# An antibody Fv against a Nostocales chromosome segregation ATPase

The binder covers a helical face of mixed charged and hydrophobic side chains, along with a neighbouring strand and loops. This surface belongs to a chromosome segregation ATPase from Nostocales, possibly a single domain of it. All structures and binding changes here are computed rather than measured, reflecting how a prediction rates each variant's interface.

Target sequence: MPPIQPVEPSLQPPVNGNWYLLSVRSKKRELFLKYLELAITQNNLRELILQVQIPQESVYEDIVLVNLSNFKTAYTFLQKVDCFQNIERKPLQSEQVTRMLASKQK

Starting design: VH: EVQLQESGPSLVKPSQTLSLTCSVTGDSTSYLFRSWIRKFPGNKLEYMGYILYGGSTNYHPSLKSRISITRDTSKNQYYLQLNSVTTEDTATYYCASGVLEVWGAGTTVTVSS VL: DIVLTQSPATLSVTPGDSVSLSCRASQSVEKALHWYQQKSHESPRLLIKYAKELASGIPSRFSGSGSGTDFTLSINSVETEDFGMYFCQQFHSSSYTFGGGTKLEIK

A model of the two together, with the target as the first chain:
């Protein structure tokens, strides 16, 4: 059985995890995101990997921000995704996430 | 089973904005990628771009100046806007989810005076 | 942009024949290649993932092989429902691109 909740118009995914800084192989962020999507659907990881966001400034070109419900379990899967390089064990503060995502691409 | 359905006008005049909606039903989980693709007369497929679940977008370079993809997660819908259309934008438009794993039925849009 | 060149453009066969369809990339796409079938008046249907993994619900007579720049879709013992268009599509670059297609038609 797939993990089942009906799509409801007013329901948002809960943001009950922590944000982490994930780095990918140089210049491979786009490809990593595609492999991540395939891994999420193949292994049914949406309750584990709650959100994925991309900072827009070029200094963050190899950075992905991920919201994880359980770091240790998520790491087991994330480290197998092609183009994965590292994920910082220490969660980001919400202010850091907001600042990184507020930047605009030139 | 995930199901996708495109909706919008079948006829648009040159210089106007083409606006399409993709409605997603039957989905028990959200896909990360939400994409628009079009098929021209003559069966050539062009990937137009995507929006991630979190809102980040990426567009085909030839369309970047006039395309916008947005979403409304509360309605489980996402949208295509293509500004300043010409007859060369006449195509069948598809929405798709994932790394193009599930496709909508397609909607044919003609750009004509 | 990565150009995908499919050959032949048209392949005429009798049901029961086995066939191979070619897709060549202008630069390496590693394993980041999907195969689709599109019949008349239908949306594309995913057949093969990652160059060689059979998609859910796809009959085992379909198989994929290759990596890098040279890819093959094989259909063992073509059935009447297999006639239609076949496209390869790469997702290695930021812009997905599609091959021009191979039309599989009855001889």
């Amino acid at each position: 059985m797939p993990p089942i909740q009906p799509v409801e118009p007013s329901l948002q995914p809960p943001v009950n995890g922590n944000w982490y800084l994930l780095s990918v192989r140089s210049k491979k962020r786009e490809l990593f995101l595609k492999y991540l999507e395939l891994a999420i659907t193949q292994n049914n990881l949406r309750e584990l990997i709650l959100q994925v966001q991309i900072p827009q400034e070029s200094v963050y070109e190899d950075i992905v921000l991920v919201n994880l419900s359980n770091f240790k379990t998520a790491y087991t899967f994330l480290q197998k995704v092609d183009c994965f390089q590292n994920i910082e064990r220490k969660p980001l503060q919400s202010e850091q996430v907001t600042r990184m995502l507020a930047s605009k691409q030139k | 089973e995930v199901q996708l359905q495109e909706s919008g006008p079948s006829l648009v005049k040159p210089s106007q904005t083409l606006s399409l909606t993709c409605s997603v039903t039957g989905d028990s989980t959200s896909y990360l990628f939400r994409s628009w693709i079009r098929k021209f007369p003559g069966n050539k497929l062009e990937y137009m771009g995507y929006i991630l679940y979190g809102g980040s977008t990426n567009y085909h370079p030839s369309l970047k100046s006039r395309i916008s993809i947005t979403r409304d997660t509360s309605k489980n819908q996402y949208y295509l806007q293509l500004n300043s259309v010409t007859t060369e934008d006449t195509a069948t438009y598809y929405c798709a989810s994932g790394v193009l794993e599930v496709w909508g039925a397609g909607t044919t849009v003609t750009v004509s005076s | 942009d990565i150009v995908l060149t499919q050959s032949p453009a048209t392949l005429s066969v009798t049901p029961g024949d086995s066939v191979s369809l070619s897709c060549r990339a202008s630069q390496s796409v590693e394993k980041a290649l999907h195969w689709y079938q599109q019949k008349s008046h239908e949306s594309p249907r995913l057949l093969i993932k990652y160059a060689k993994e059979l998609a859910s619900g796809i009959p085992s007579r379909f198989s994929g092989s290759g990596s890098g720049t040279d890819f093959t879709l094989s259909i063992n013992s073509v059935e009447t429902e297999d006639f239609g268009m076949y496209f390869c599509q790469q997702f290695h670059s930021s812009s997905y691109t599609f091959g021009g297609g191979t039309k599989l038609e009855i001889k």

Binder residues carry H: (heavy chain) or L: (light chain), and target residues have no prefix. Numbering is sequential along each chain and follows no antibody scheme.

1. Here's what H:p.Tyr50Asn and L:p.Tyr96Gly do to this binder: they sharply lower predicted affinity. In the starting design, H:Tyr50 in CDR-H2 hydrogen-bonds to Glu30, and L:Tyr96 in CDR-L3 lies against Lys34. The variant cannot be placed reliably on the target. Removing both rings plausibly leaves that stretch of helix unsupported, though their effects cannot be separated.

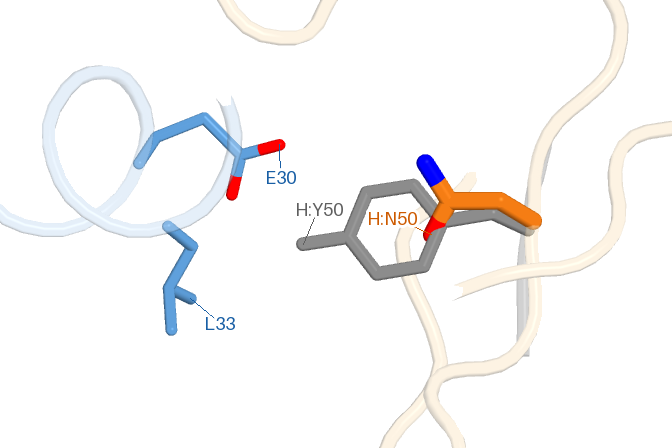
H:p.Tyr50Asn is overlaid on the earlier pose, with the old side chain gray, the new one orange, and target Glu30 and Leu33 blue. The close-ups each come from a single predicted structure, whose polar contacts are dashed; the text follows the consensus of the predictions, so the two can differ.

2. The variant with H:p.Leu52Phe and L:p.Ser93Thr is set against the best design so far, and its predicted binding is superior. H:Leu52 in CDR-H2 only grazes Ile54, whereas phenylalanine rests on Leu33 and Ile54 in a shifted pose. L:Thr93 in CDR-L3 keeps the backbone hydrogen bond to Lys34. The ring may fill a hydrophobic patch better, although neither mutation is isolated. Both carry forward.

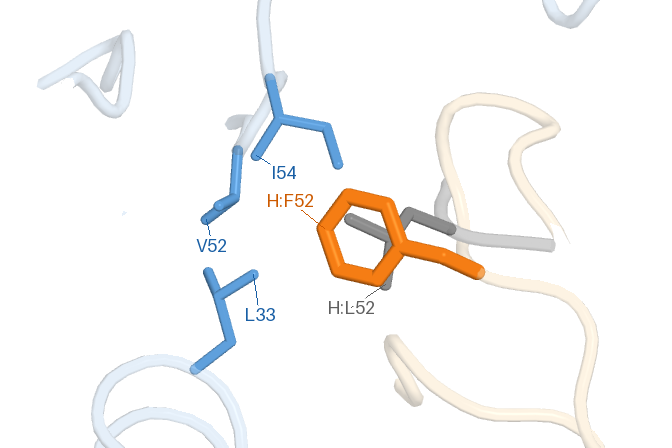
H:p.Leu52Phe is shown with target Leu33, Val52 and Ile54.

3. So here's the deal with L:p.Lys31Asn: it is predicted to bind far worse. L:Lys31 in CDR-L1 lies against Tyr35, and with asparagine no dependable pose emerges. Lysine's long hydrocarbon stem can cover an aromatic ring, which a short polar amide probably does poorly.

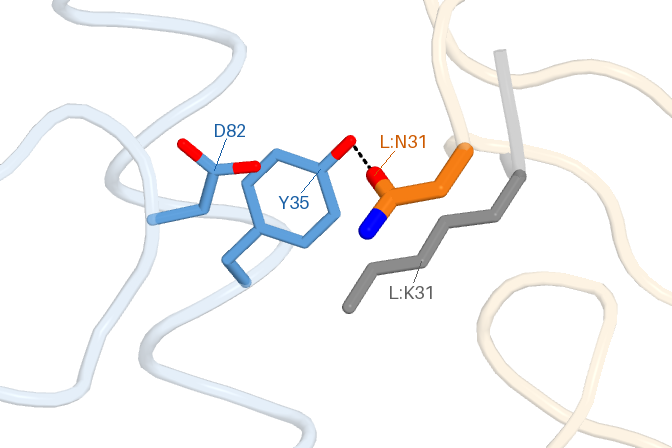
L:p.Lys31Asn is shown with target Tyr35 and Asp82.

4. Here's what L:p.Glu53Ile does: it raises predicted affinity. This CDR-L2 position trades a hydrogen bond to Gln42 for packing against Leu38, suggesting that a nonpolar neighbour suits that leucine. Elsewhere, H:Thr29 gains a hydrogen bond to Arg46, and H:Val99 exchanges its packing against Glu37 and Leu38 for a backbone hydrogen bond to Glu37. The isoleucine is kept.

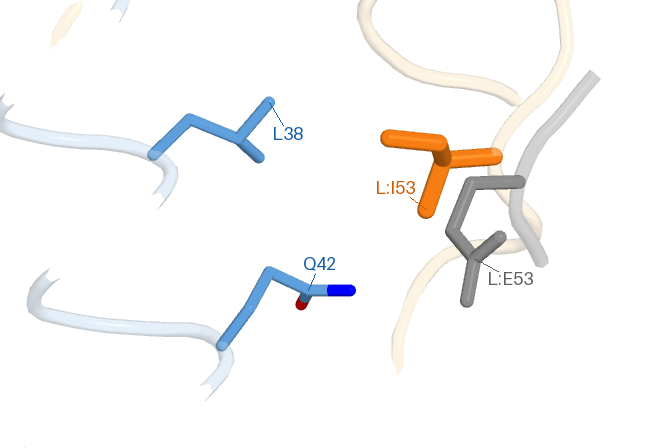
L:p.Glu53Ile is shown with target Leu38 and Gln42.

5. Set against the best design so far, H:p.Ser30Met with H:p.Phe33Leu gives far inferior modelled binding. Both sit in CDR-H1, where H:Ser30 contacts Arg46, and H:Phe33 lies across Leu33 and Lys34 while its backbone hydrogen-bonds to Glu37. The variant's placement is uncertain, so lost ring packing and crowding by methionine both remain possible causes.

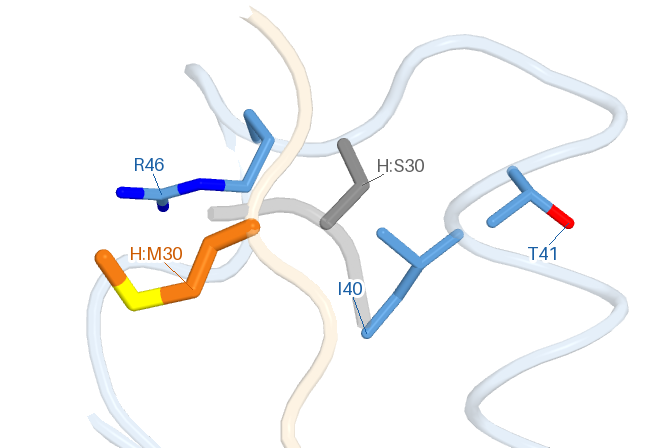
H:p.Ser30Met is overlaid on the earlier pose with target Ile40, Thr41 and Arg46.

6. Here's the deal with H:p.Ser30Thr plus H:p.Tyr31Ser: the variant is expected to bind worse. H:Thr30 only brushes Arg46, where serine sits snugly. H:Tyr31 covers Glu37 and Thr41, but its small replacement hardly reaches Glu37. The backbone hydrogen bond from H:Phe33 to Glu37 also disappears, suggesting that CDR-H1 loosens more broadly.

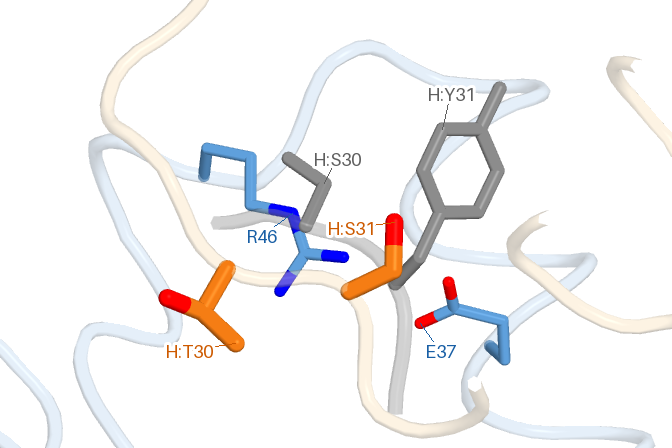
H:p.Ser30Thr and H:p.Tyr31Ser appear with target Glu37 and Arg46, the old binder overlaid on the new pose.

7. Here's what H:p.Thr29Ser and L:p.Lys31Ala do: they lower computed affinity. In CDR-H1, H:Ser29 keeps a side-chain hydrogen bond to Arg46 but loses the backbone one. L:Lys31 by now contacts Tyr35 and forms a salt bridge with Asp82, while alanine merely skims Tyr35. The salt bridge between L:Glu30 and Lys28 goes too, so lost charge pairing may contribute.

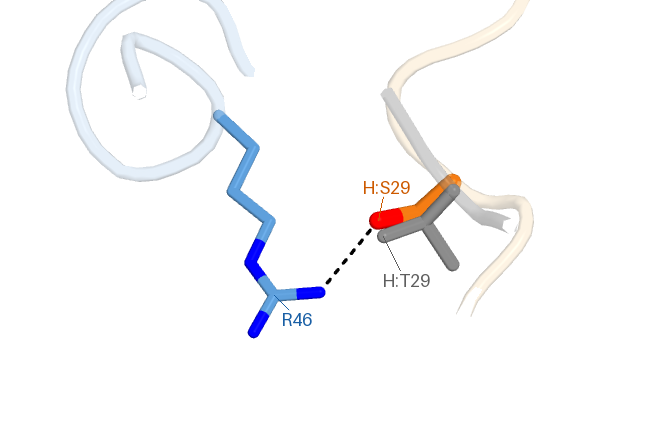
H:p.Thr29Ser is shown with target Arg46.

8. The H:p.Asn58His variant is compared with the best design so far, and its predicted binding is inferior. H:Asn58 in CDR-H2 only just reaches Glu30, and histidine makes no lasting target contact, while L:Ser94 gains a hydrogen bond to Glu30. These contacts do not explain the loss.

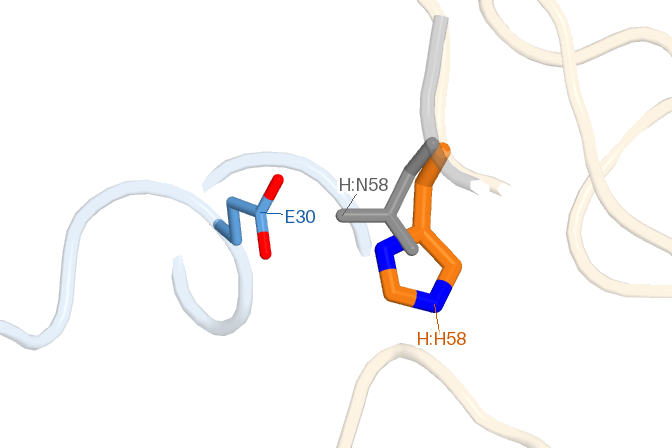
H:p.Asn58His is shown with target Glu30.

9. So here's the deal with H:p.Phe33Ile plus H:p.Glu101Leu: the variant is predicted to bind far worse. No trustworthy pose is found. H:Glu101 in CDR-H3 sits near the like-charged Glu37, so neutralising it could ease repulsion. Any such benefit seems outweighed, perhaps by losing the H:Phe33 ring from Leu33 and Lys34.

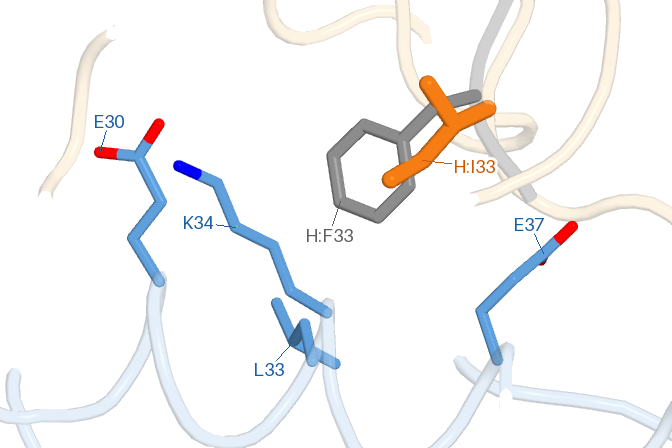
H:p.Phe33Ile is shown with target Glu30, Leu33, Lys34 and Glu37.

10. Here's what H:p.Thr29Arg and H:p.Leu32Val do: they greatly lower predicted affinity. H:Arg29 gains a salt bridge with Glu37, but gives up threonine's hydrogen bonds to Arg46 and puts positive charge beside it. H:Val32 loses leucine's packing against Val52 and Glu37, along with the backbone hydrogen bond to Glu37. H:Tyr31 and H:Phe33 also lose contacts, so the salt bridge apparently cannot compensate for an unseated loop.

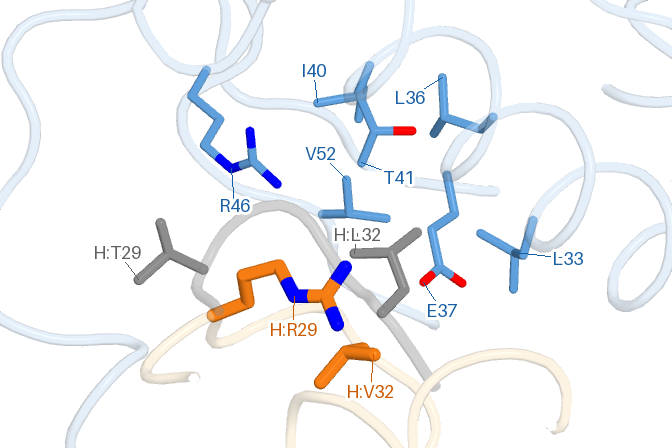
H:p.Leu32Val and H:p.Thr29Arg appear with target Leu33, Leu36, Glu37, Ile40, Thr41, Arg46 and Val52.

11. Against the best design so far, H:p.Thr29Gln with L:p.Glu30Gln shows far inferior computed binding. Beforehand, H:Thr29 hydrogen-bonds to Arg46, and L:Glu30 in CDR-L1 pairs with Lys28. Afterwards, the pose is too uncertain to read. Glutamine may be too long for the first site, and it lacks the charge for a salt bridge at the second.

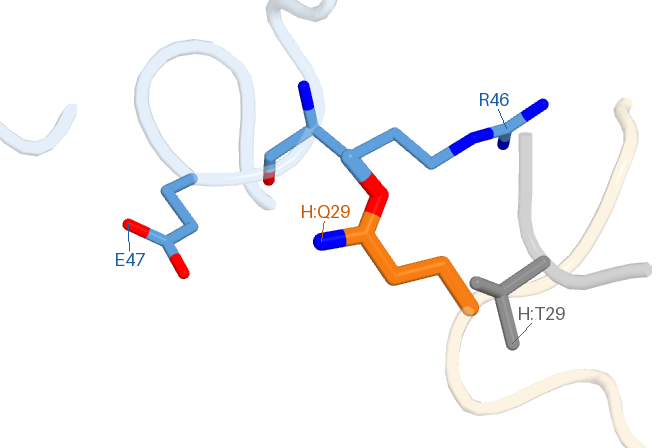
H:p.Thr29Gln is shown with target Arg46 and Glu47.

12. Here's the deal with H:p.Phe52Val plus H:p.Glu101Ile: the variant is predicted to bind about the same. Valine loses the ring's contacts with Leu33 and Ile54, while isoleucine removes a negative charge near Glu37 and scarcely meets that residue. Among other rearrangements, H:Ser56 gains a hydrogen bond to Gln56 and L:Glu30 loses its salt bridge. Gains and losses may cancel, and neither mutation is kept.

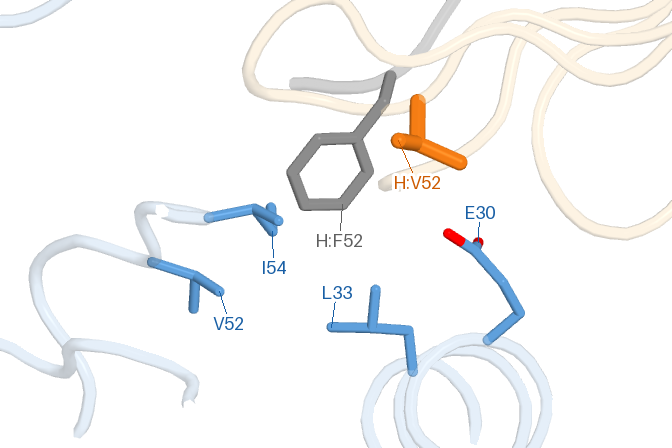
H:p.Phe52Val is shown with target Glu30, Leu33, Val52 and Ile54.

13. Here's what H:p.Phe33Val does: it sharply lowers modelled affinity. No reliable pose remains, and this time a single mutation is responsible. A short, branched side chain probably cannot span Leu33 and Lys34 as the ring does, which also fits the leucine and isoleucine variants at this position.

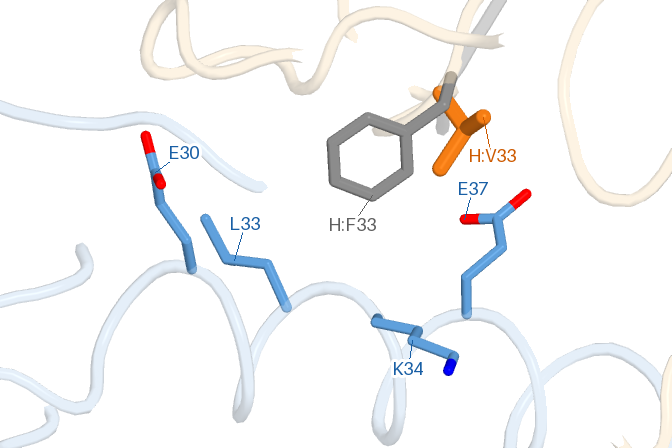
H:p.Phe33Val is shown with target Glu30, Leu33, Lys34 and Glu37.

14. The variant with L:p.Lys31Arg and L:p.Tyr96Leu is set against the best design so far, and its predicted binding is far inferior. L:Lys31 engages Tyr35 and Asp82, and L:Tyr96 rests against Lys34, but their replacements cannot be located with confidence. Arginine preserves the charge, so its different shape, the missing tyrosine ring, or both may be responsible.

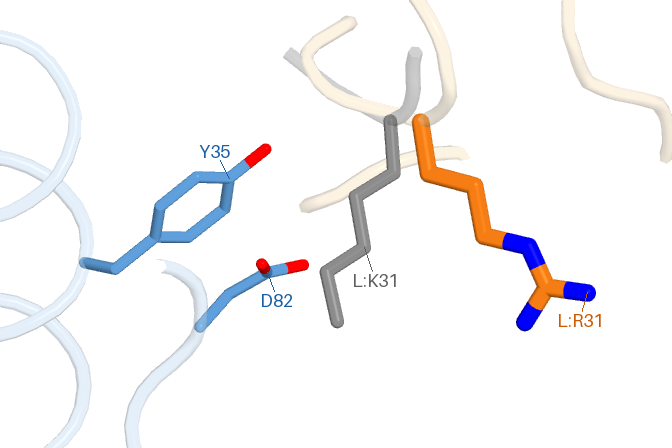
L:p.Lys31Arg is overlaid on the earlier pose with target Tyr35 and Asp82.

15. So here's the deal with L:p.Tyr50Arg plus L:p.His92Phe: the variant is predicted to bind better. In CDR-L2, L:Arg50 retains tyrosine's packing against Tyr35 and Leu38 but drops its contacts with Lys34. In CDR-L3, L:Phe92 settles against Leu31, where histidine only brushes Lys28, Leu31 and Lys34. H:Phe33 and H:Val99 gain packing against Glu37. Closer packing may outweigh the polar contacts lost elsewhere, including the Lys28 salt bridge. Both mutations carry forward.

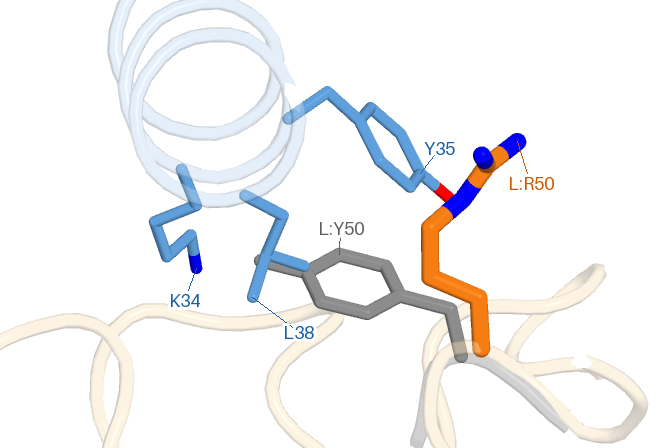
L:p.Tyr50Arg is shown with target Lys34, Tyr35 and Leu38.

16. Here's what H:p.Phe52Gly does: it lowers predicted affinity. H:Phe52 now covers Leu33, Val52 and Ile54, and glycine keeps none of these contacts. The pose shifts, and H:Leu32 loses its backbone hydrogen bond to Glu37 and its contact with Val52. A hydrophobic side chain seems useful here, though variant 12 suggests that a ring is not always required.

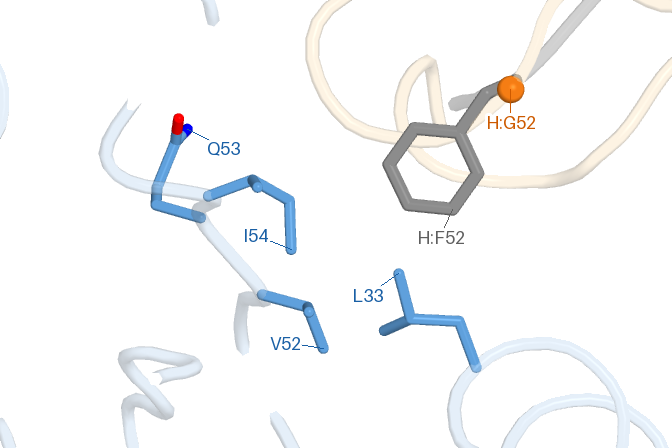
H:p.Phe52Gly is shown with target Leu33, Val52, Gln53 and Ile54.

17. Set against the best design so far, L:p.Phe92His gives inferior predicted binding. Restoring histidine replaces firm packing against Leu31 with glancing contacts to Lys28, Leu31 and Lys34. This isolates a contribution from L:Phe92, probably because its nonpolar ring suits leucine. Whether L:Arg50 helps by itself remains unknown.

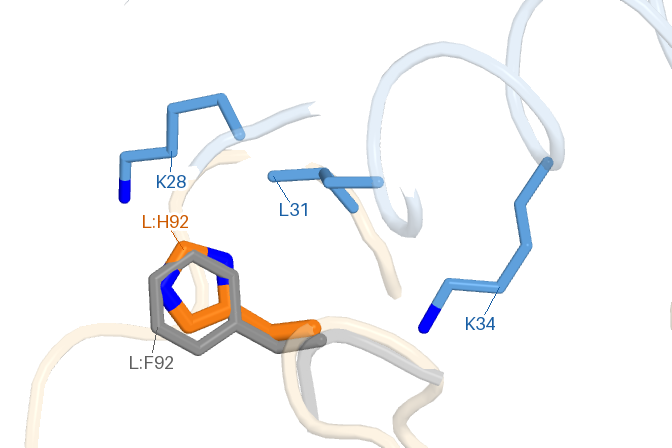
L:p.Phe92His is shown with target Lys28, Leu31 and Lys34.

The best design overall is variant 15, which is predicted to bind far better than the starting design. It carries H:p.Leu52Phe, L:p.Tyr50Arg, L:p.Glu53Ile, L:p.His92Phe and L:p.Ser93Thr.

Final design: VH: EVQLQESGPSLVKPSQTLSLTCSVTGDSTSYLFRSWIRKFPGNKLEYMGYIFYGGSTNYHPSLKSRISITRDTSKNQYYLQLNSVTTEDTATYYCASGVLEVWGAGTTVTVSS VL: DIVLTQSPATLSVTPGDSVSLSCRASQSVEKALHWYQQKSHESPRLLIKRAKILASGIPSRFSGSGSGTDFTLSINSVETEDFGMYFCQQFFTSSYTFGGGTKLEIK

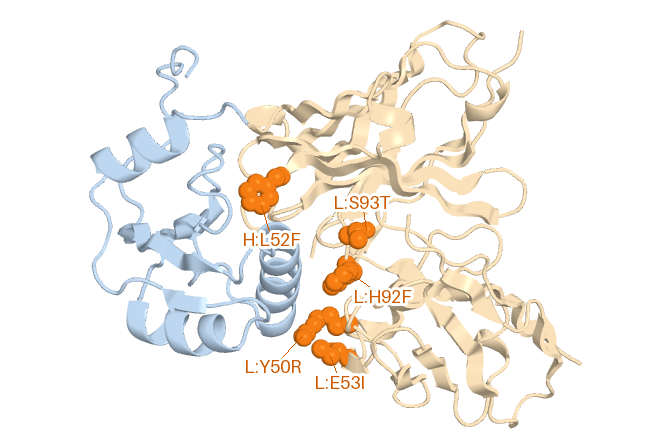
The final complex shows the target in pale blue, the binder in pale orange, and side chains that differ from the start as orange spheres.

For this target, the predictions favor aromatic and hydrophobic side chains along the helix, supported by backbone hydrogen bonds from H:Leu32 and H:Phe33 to Glu37 and from L:Phe91 and L:Thr93 to Lys34. Single mutations support the ring of H:Phe33 over Leu33 and Lys34, the nonpolar ring of L:Phe92 against Leu31, and hydrophobic bulk at H:52 beside Leu33, Val52 and Ile54. They also favor isoleucine over glutamate at L:53, near Leu38, and keeping L:Lys31 and H:Asn58, although none of these three is a main contact in the final model.

Paired mutations argue more tentatively for retaining H:Tyr31, H:Leu32, H:Tyr50 and L:Tyr96, along with the small hydroxyl residues H:Thr29 and H:Ser30 near Arg46. The predictions disfavor trimming the rings that lie on the helix, above all H:Phe33, and variants with long side chains at H:29 or H:30. They do not reward a new salt bridge that comes at the expense of CDR-H1's packing and backbone hydrogen bonds.